Target, acyl carrier protein from Erysipelotrichaceae: MIKFWQGESLMNYLEVLDQLVREYAPDHHNLTPETTFEELGMDGIDLVDFMLKVEEKFDIVVPDSKMLDLHSIQDVLDMISESTGQEEKY

Starting binder, a 92-residue minibinder: HHEEEEEHELSDEEFAAIMDAARFILEKVREIIHRHGHPSQEVREELKAILRFVYRILVKVVRAGRGKLTPEQREELRYAFQLIVELLEQLQ

The binder lays helices 3 and 4 against one face of the target. That face mixes acidic residues (D43, D46, D49, E55, D64, D69) with greasy ones (I45, V48, L52, M67, L68). The binder answers in kind. On helix 3, R52, K60 and R63 form salt bridges, while Y55, V59 and V62 pack. On helix 4, R74 and R78 pair with acids, while L77, F81 and L88 pack. Every structure and every verdict on binding below is computed, not measured, so whether any of these designs truly binds is unknown. The best design so far is called the template.

## Mutant 1: R52M, R78Q, F81W

Two mutations remove arginines. R52, on helix 3, packs on the target's L68 and forms a salt bridge with D69; R78, on helix 4, packs on D43 and I45 and bridges D43 and D46. The third enlarges F81, which lies against G44, I45 and V48.

Record for R52M, R78Q and F81W. Predicted outcome: large loss of affinity. The template stays as it is.

M52 still packs on L68, and Q78 keeps a hydrogen bond to D43, but neither can form a salt bridge. W81 keeps its old contacts and adds L68. Elsewhere, R74 loses its bridge to D49 and L88 its packing on L68. The likely reason is lost positive charge beside an acidic surface.

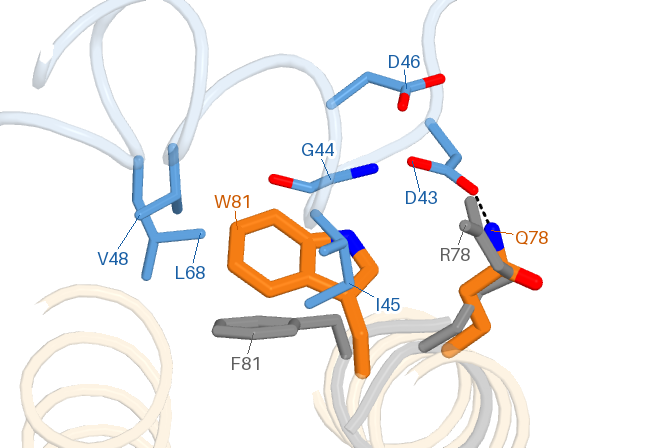
Binder mutations F81W and R78Q near target residues D43, I45, D46 and V48, with the old side chains in gray, the new ones in orange and the target's residues in blue. The close-ups each come from a single predicted structure, whose polar contacts are dashed; the text follows the consensus of the predictions, so the two can differ.

## Mutant 2: Y55L, K60L

Both positions are on helix 3. In the template, Y55 packs on M67 and L68 of the target, and K60 forms a salt bridge with D64.

Mutations: Y55L, K60L | predicted binding call: greatly weakened relative to the template, which is kept.

The model no longer places either leucine with confidence, so there are no new contacts to read. One plausible cause is that leucine offers D64 no charge; Y55L, which also removes an aromatic ring, may contribute.

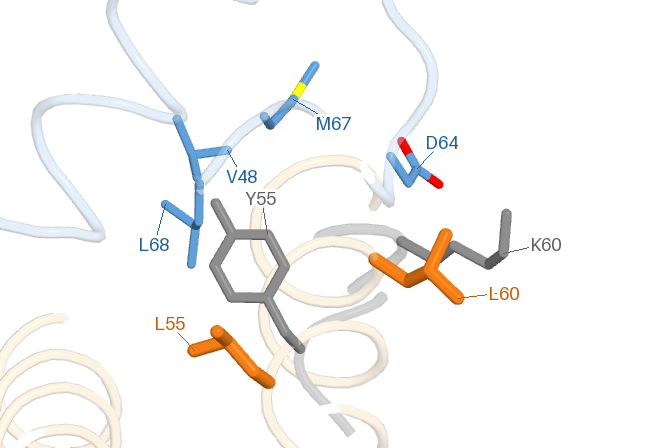
Binder mutations Y55L and K60L, shown with target residues D64, M67 and L68.

## Mutant 3: K60E, R63H

K60 pairs with D64. Its helix 3 neighbor R63 does more: it packs on L52 and D64, bridges E55 and D64, and hydrogen-bonds to the backbone of the target's V62.

The K60E and R63H changes together seem to hurt, and the predicted damage is large. The template stands.

Neither new side chain gets a reliable placement. E60 would set a negative charge near D64, where repulsion is expected, and histidine is a shorter, more weakly basic substitute for arginine. The pair cannot be separated.

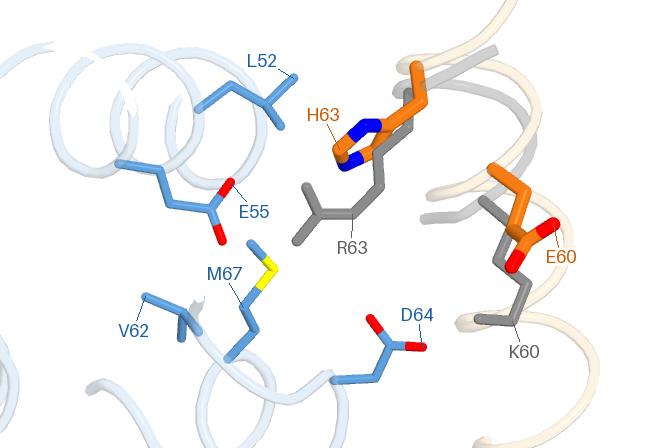
Binder mutations K60E and R63H, shown with target residues L52, E55, V62 and D64.

## Mutant 4: R63N, R78F

One arginine changes on each binding helix: R63, which reaches E55, D64, L52 and the backbone of V62, and R78, which packs on D43 and I45 and bridges D43 and D46.

If we introduce R63N and R78F, what we will see, according to the model, is much looser binding. Neither mutation is carried forward.

Both new residues lack a dependable position in the model. Asparagine is short and neutral, and phenylalanine is greasy, so the likely problem is that four acidic partners are left without their positive charges.

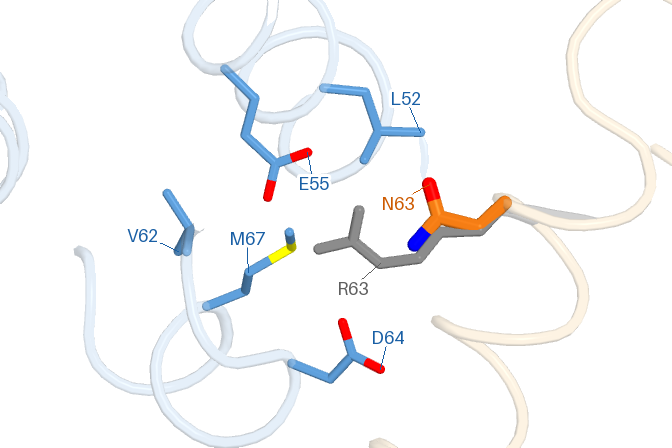
Binder mutation R63N laid onto the earlier design's pose, with target residues L52, E55, V62 and D64.

## Mutant 5: I25T, F81M, V85I

I25, on helix 2, and V85, on helix 4, have no steady contact with the target. F81 packs on G44, I45 and V48.

Record for I25T, F81M and V85I. Predicted outcome: gain of affinity. All three mutations enter the template.

M81 rests on the same three residues as the phenylalanine did, and I85 makes slight contact with G44 and L68. Y55 gives up its packing on M67. These contacts do not explain the gain, nor do they show which mutation brings it.

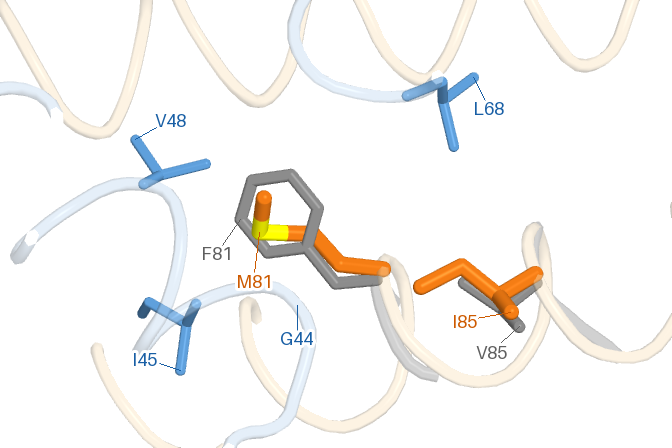
Binder mutations F81M and V85I, shown with target residues G44, I45, V48 and L68.

## Mutant 6: R52F, R66H

R52 packs on L68 and bridges D69. R66, in the loop after helix 3, packs on the target's L52, hydrogen-bonds to that residue's backbone and bridges E56.

Mutations: R52F, R66H | predicted binding call: greatly weakened relative to the template, which does not change.

F52 still packs on L68 but has no charge for D69, and H66 has no steady contact at all. The loss of two salt bridges is a reasonable explanation, though the two positions cannot be told apart.

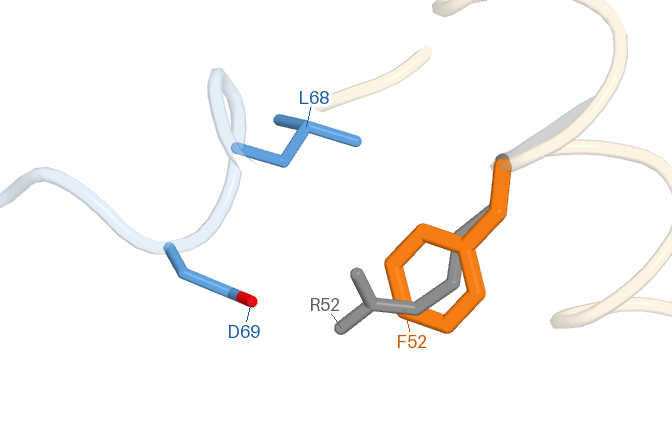
Binder mutation R52F, shown with target residues L68 and D69.

## Mutant 7: R66E, R78M

R66 again starts with its contacts to L52 and E56, and R78 with its packing on D43 and I45 and its bridges to D43 and D46.

The R66E and R78M changes seem to hurt, with a large predicted loss. The template remains.

E66 makes no steady contact; its negative charge is poorly suited to E56. M78 keeps the packing on D43 and I45 but neither salt bridge. R74 also loses its bridge to D49, and M81 its packing on I45 and V48. Preserved packing evidently does not rescue this pair, probably because the charges are gone.

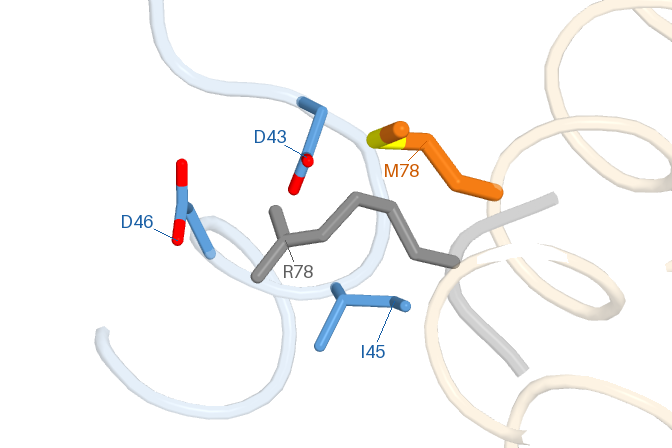
Binder mutation R78M, shown with target residues D43, I45 and D46.

## Mutant 8: R56A, M81L

R56, on helix 3, packs on D64 and S65 without a salt bridge. M81 packs on G44, I45 and V48.

If we introduce R56A and M81L, what we will see is steady binding, by prediction. With no advantage shown, the template keeps R56 and M81.

A56 touches only S65, and L81 only I45. V62, R63 and R66 each lose a packing contact, while R52 gains a hydrogen bond to the backbone of S65 and Y55 packs on M67 again. Gains and losses may roughly cancel.

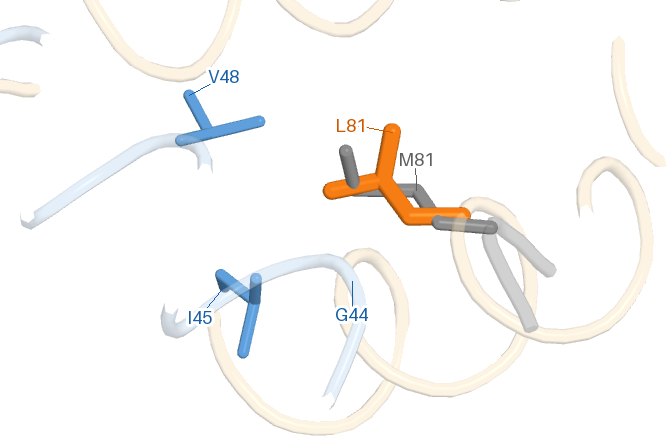
Binder mutation M81L, shown with target residues G44, I45 and V48.

## Mutant 9: V62N, R63I

These helix 3 neighbors do different jobs. The binder's V62 packs on I45 and V48, while R63 packs on L52 and D64, bridges E55 and D64, and bonds to the backbone of the target's own V62.

Record for V62N and R63I. Predicted outcome: large loss of affinity. The template is retained.

The model finds no trustworthy placement for either residue. The chemistry is effectively swapped: a polar group now faces a greasy patch and a greasy one faces acids. That mismatch is a likely cause.

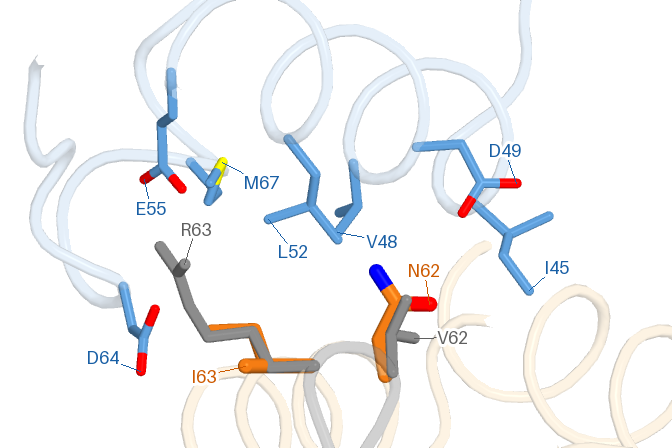
Binder mutations V62N and R63I laid onto the earlier design's pose, with target residues I45, V48, L52, E55 and D64.

## Mutant 10: V59L, R74Y, L77I

V59, on helix 3, packs on V48, D64 and M67. On helix 4, R74 packs on I45 and bridges D49, and L77 packs on I45.

Mutations: V59L, R74Y, L77I | predicted binding call: greatly weakened relative to the template, which holds.

L59 and I77 touch the same residues as before. Y74 still packs on I45 but cannot bridge D49, and R63 loses its packing on D64. The missing charge at position 74 is the clearest suspect, though the other two mutations are not cleared.

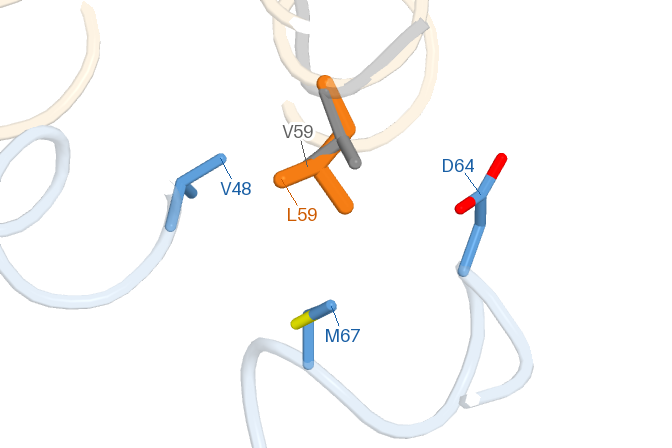
Binder mutation V59L, shown with target residues V48, D64 and M67.

## Mutant 11: Y55H, R66V, L88E

Y55 and L88 both pack on L68, from helices 3 and 4. R66 holds L52 and E56 from the loop.

The Y55H, R66V and L88E changes seem to hurt, and the model predicts a large loss. None is kept.

H55 still packs on L68 and V66 on L52, but V66 loses the salt bridge and hydrogen bond, and E88 makes no steady contact. R74 loses D49, and R78 loses I45 and D46, while R52 gains a bond to the backbone of S65. A charged E88 is a poor match for greasy L68, which may be part of the cause.

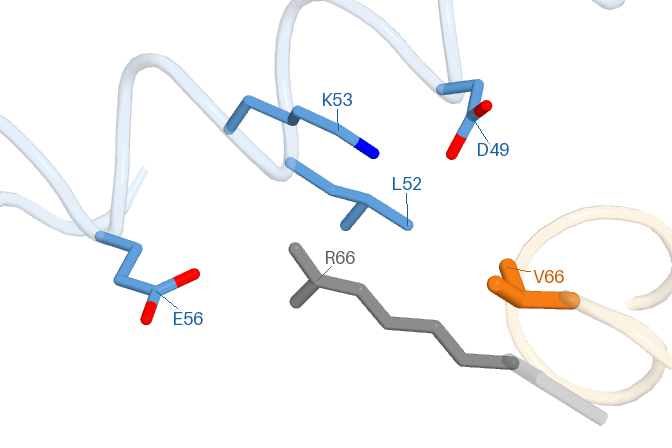
Binder mutation R66V, shown with target residues L52 and E56.

## Mutant 12: R78H, Q82Y

R78 makes its usual contacts with D43, I45 and D46. Q82, one helical turn along, only grazes D43 and G44.

If we introduce R78H and Q82Y, what we will see is much looser binding, as predicted. The template stays.

H78 packs on D43 and hydrogen-bonds to it but loses I45 and the bridge to D46. Y82 finds no steady contact. R74 loses its bridge to D49, and M81 its packing on I45 and V48. Histidine's weaker positive charge probably contributes.

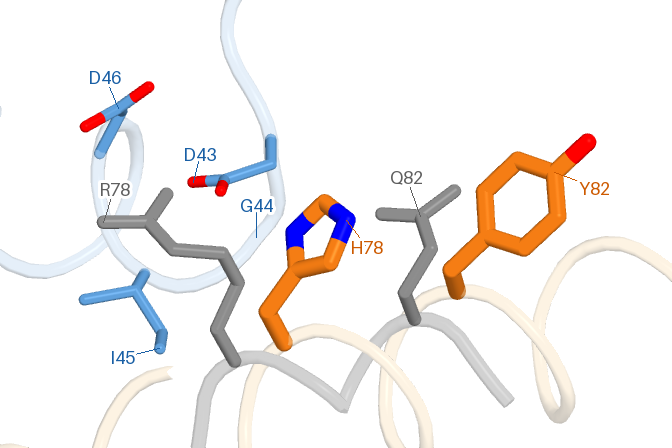
Binder mutations R78H and Q82Y, shown with target residues D43, G44, I45 and D46.

## Mutant 13: Y55F, Q82N

Y55 packs on L68, and Q82 lightly touches D43 and G44.

Record for Y55F and Q82N. Predicted outcome: gain of affinity. Both mutations join the template.

F55 packs on V48 as well as L68. N82 packs on D43, hydrogen-bonds to it and also bonds to the backbone of G44. R66 loses its packing on L52 and its bridge to E56, so the gain comes despite a cost. A less polar ring among greasy residues and a firmer polar contact at D43 both fit the result, but their shares are unknown.

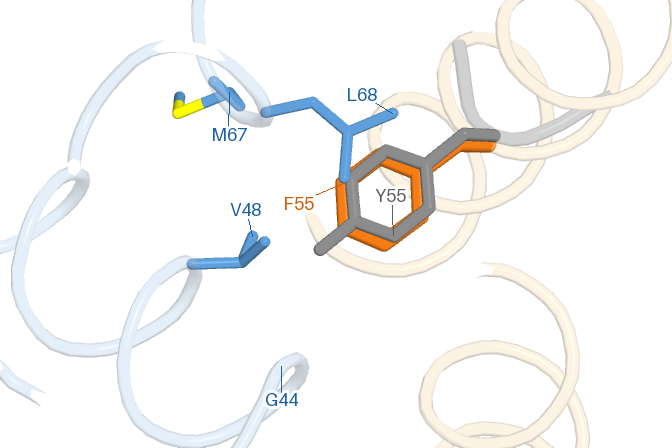
Binder mutation Y55F, shown with target residues V48, M67 and L68.

## Mutant 14: R56N, V62P, I85V

R56 packs on D64 and S65, V62 on V48, and I85 makes slight contact with G44 and L68.

Mutations: R56N, V62P, I85V | predicted binding call: greatly weakened relative to the template, which is unchanged.

N56 keeps only D64, P62 has just a faint touch on V48 and L52, and V85 just grazes L68. Proline fits poorly within a helix, so V62P is the likeliest culprit, though not an isolated one.

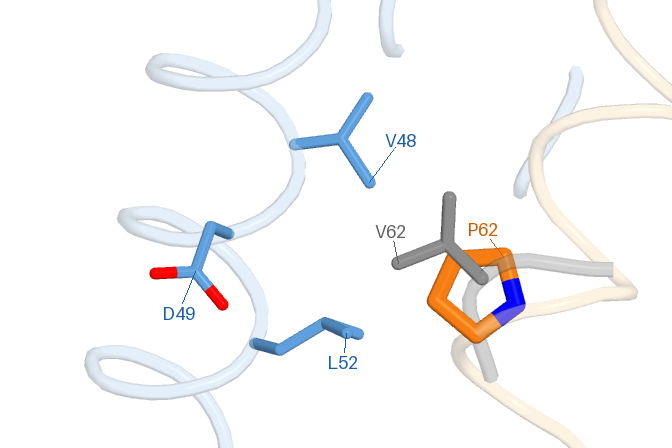
Binder mutation V62P, shown with target residues V48 and L52.

## Mutant 15: F55L, K60R, R63E

All three are on helix 3. F55 packs on V48 and L68, K60 bridges D64, and R63 makes its full set of contacts with L52, E55, D64 and the backbone of V62.

The F55L, K60R and R63E changes seem to hurt, with a large predicted loss. The template is kept.

None of the three new residues settles into a position the model trusts. K60R preserves positive charge, but R63E reverses it opposite E55 and D64, and repulsion there is the likely reason.

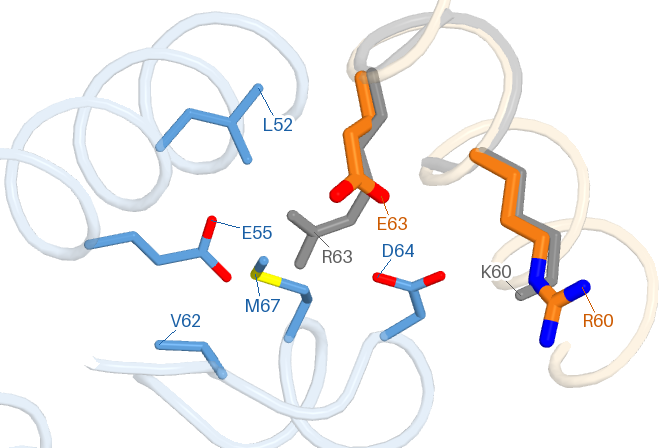
Binder mutations K60R and R63E laid onto the earlier design's pose, with target residues L52, E55, V62 and D64.

## Mutant 16: R74K, R78K

R74 packs on I45 and bridges D49; R78 packs on D43 and I45 and bridges D43 and D46. Both mutations keep the positive charge.

If we introduce R74K and R78K, what we will see is much looser binding, again by prediction. The template keeps both arginines.

K74 still packs on I45 but loses D49. K78 keeps its packing and its bridge to D43 but loses D46, and N82 loses its contacts with D43. Lysine has a smaller charged group than arginine, which may leave it less able to serve these acids.

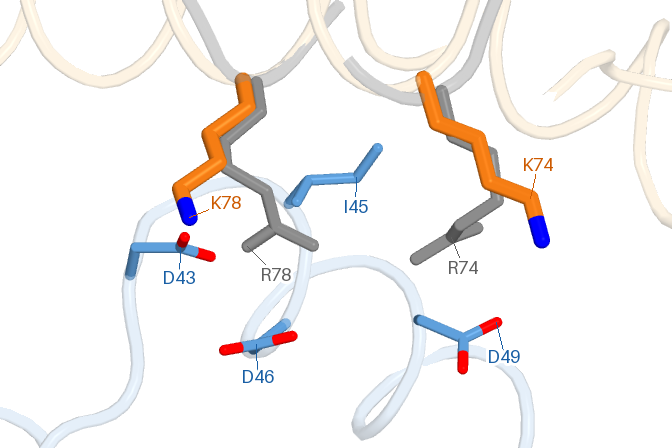
Binder mutations R74K and R78K, shown with target residues D43, I45, D46 and D49.

## The best design and what the target wants

The overall best is the template from Y55F and Q82N, which also carries I25T, F81M and V85I. It is predicted to bind better than the start.

Final binder: HHEEEEEHELSDEEFAAIMDAARFTLEKVREIIHRHGHPSQEVREELKAILRFVFRILVKVVRAGRGKLTPEQREELRYAMNLIIELLEQLQ

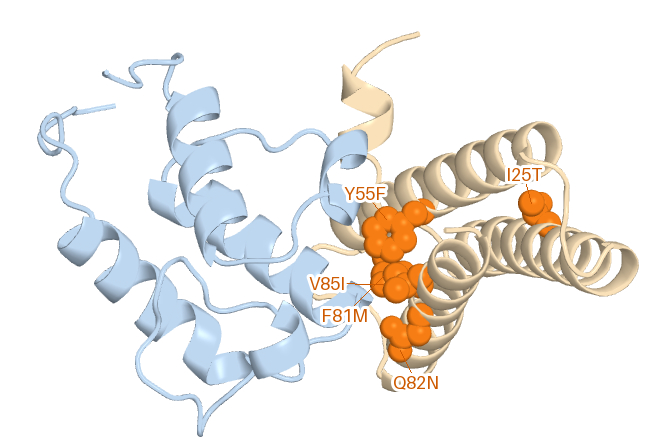
The whole final complex, with the target in pale blue, the binder in pale orange and the side chains that differ from the start as orange spheres.

This target wants positive charge set around a greasy center. The predictions favor arginine at 52, 63, 74 and 78, facing D69, E55 and D64, D49, and D43 and D46. Every mutant that replaces one of them is predicted to be far weaker, though always with other mutations present. Charge alone may not suffice, since the double lysine mutant at 74 and 78 fares badly too. K60, opposite D64, is also best left alone: leucine, glutamate and arginine all appear there only in much weaker mutants.

Between the charges, the predictions favor greasy side chains: valine at 59 and 62, leucine at 77 and 88, and phenylalanine at 55. Position 81 looks more tolerant, with methionine in an improved mutant and leucine in a neutral one. Asparagine suits 82, where it meets D43 and G44. R56 may be less critical, since alanine there accompanies steady binding. R66 is uncertain: replacing it coincides with large losses, yet the best design does without its contacts to L52 and E56.

The things to avoid are negative charge facing the acids, polar or charged groups against V48 and L68, and proline within helix 3. No mutation is tested alone, so each of these lessons is a well-supported guess, not a proof.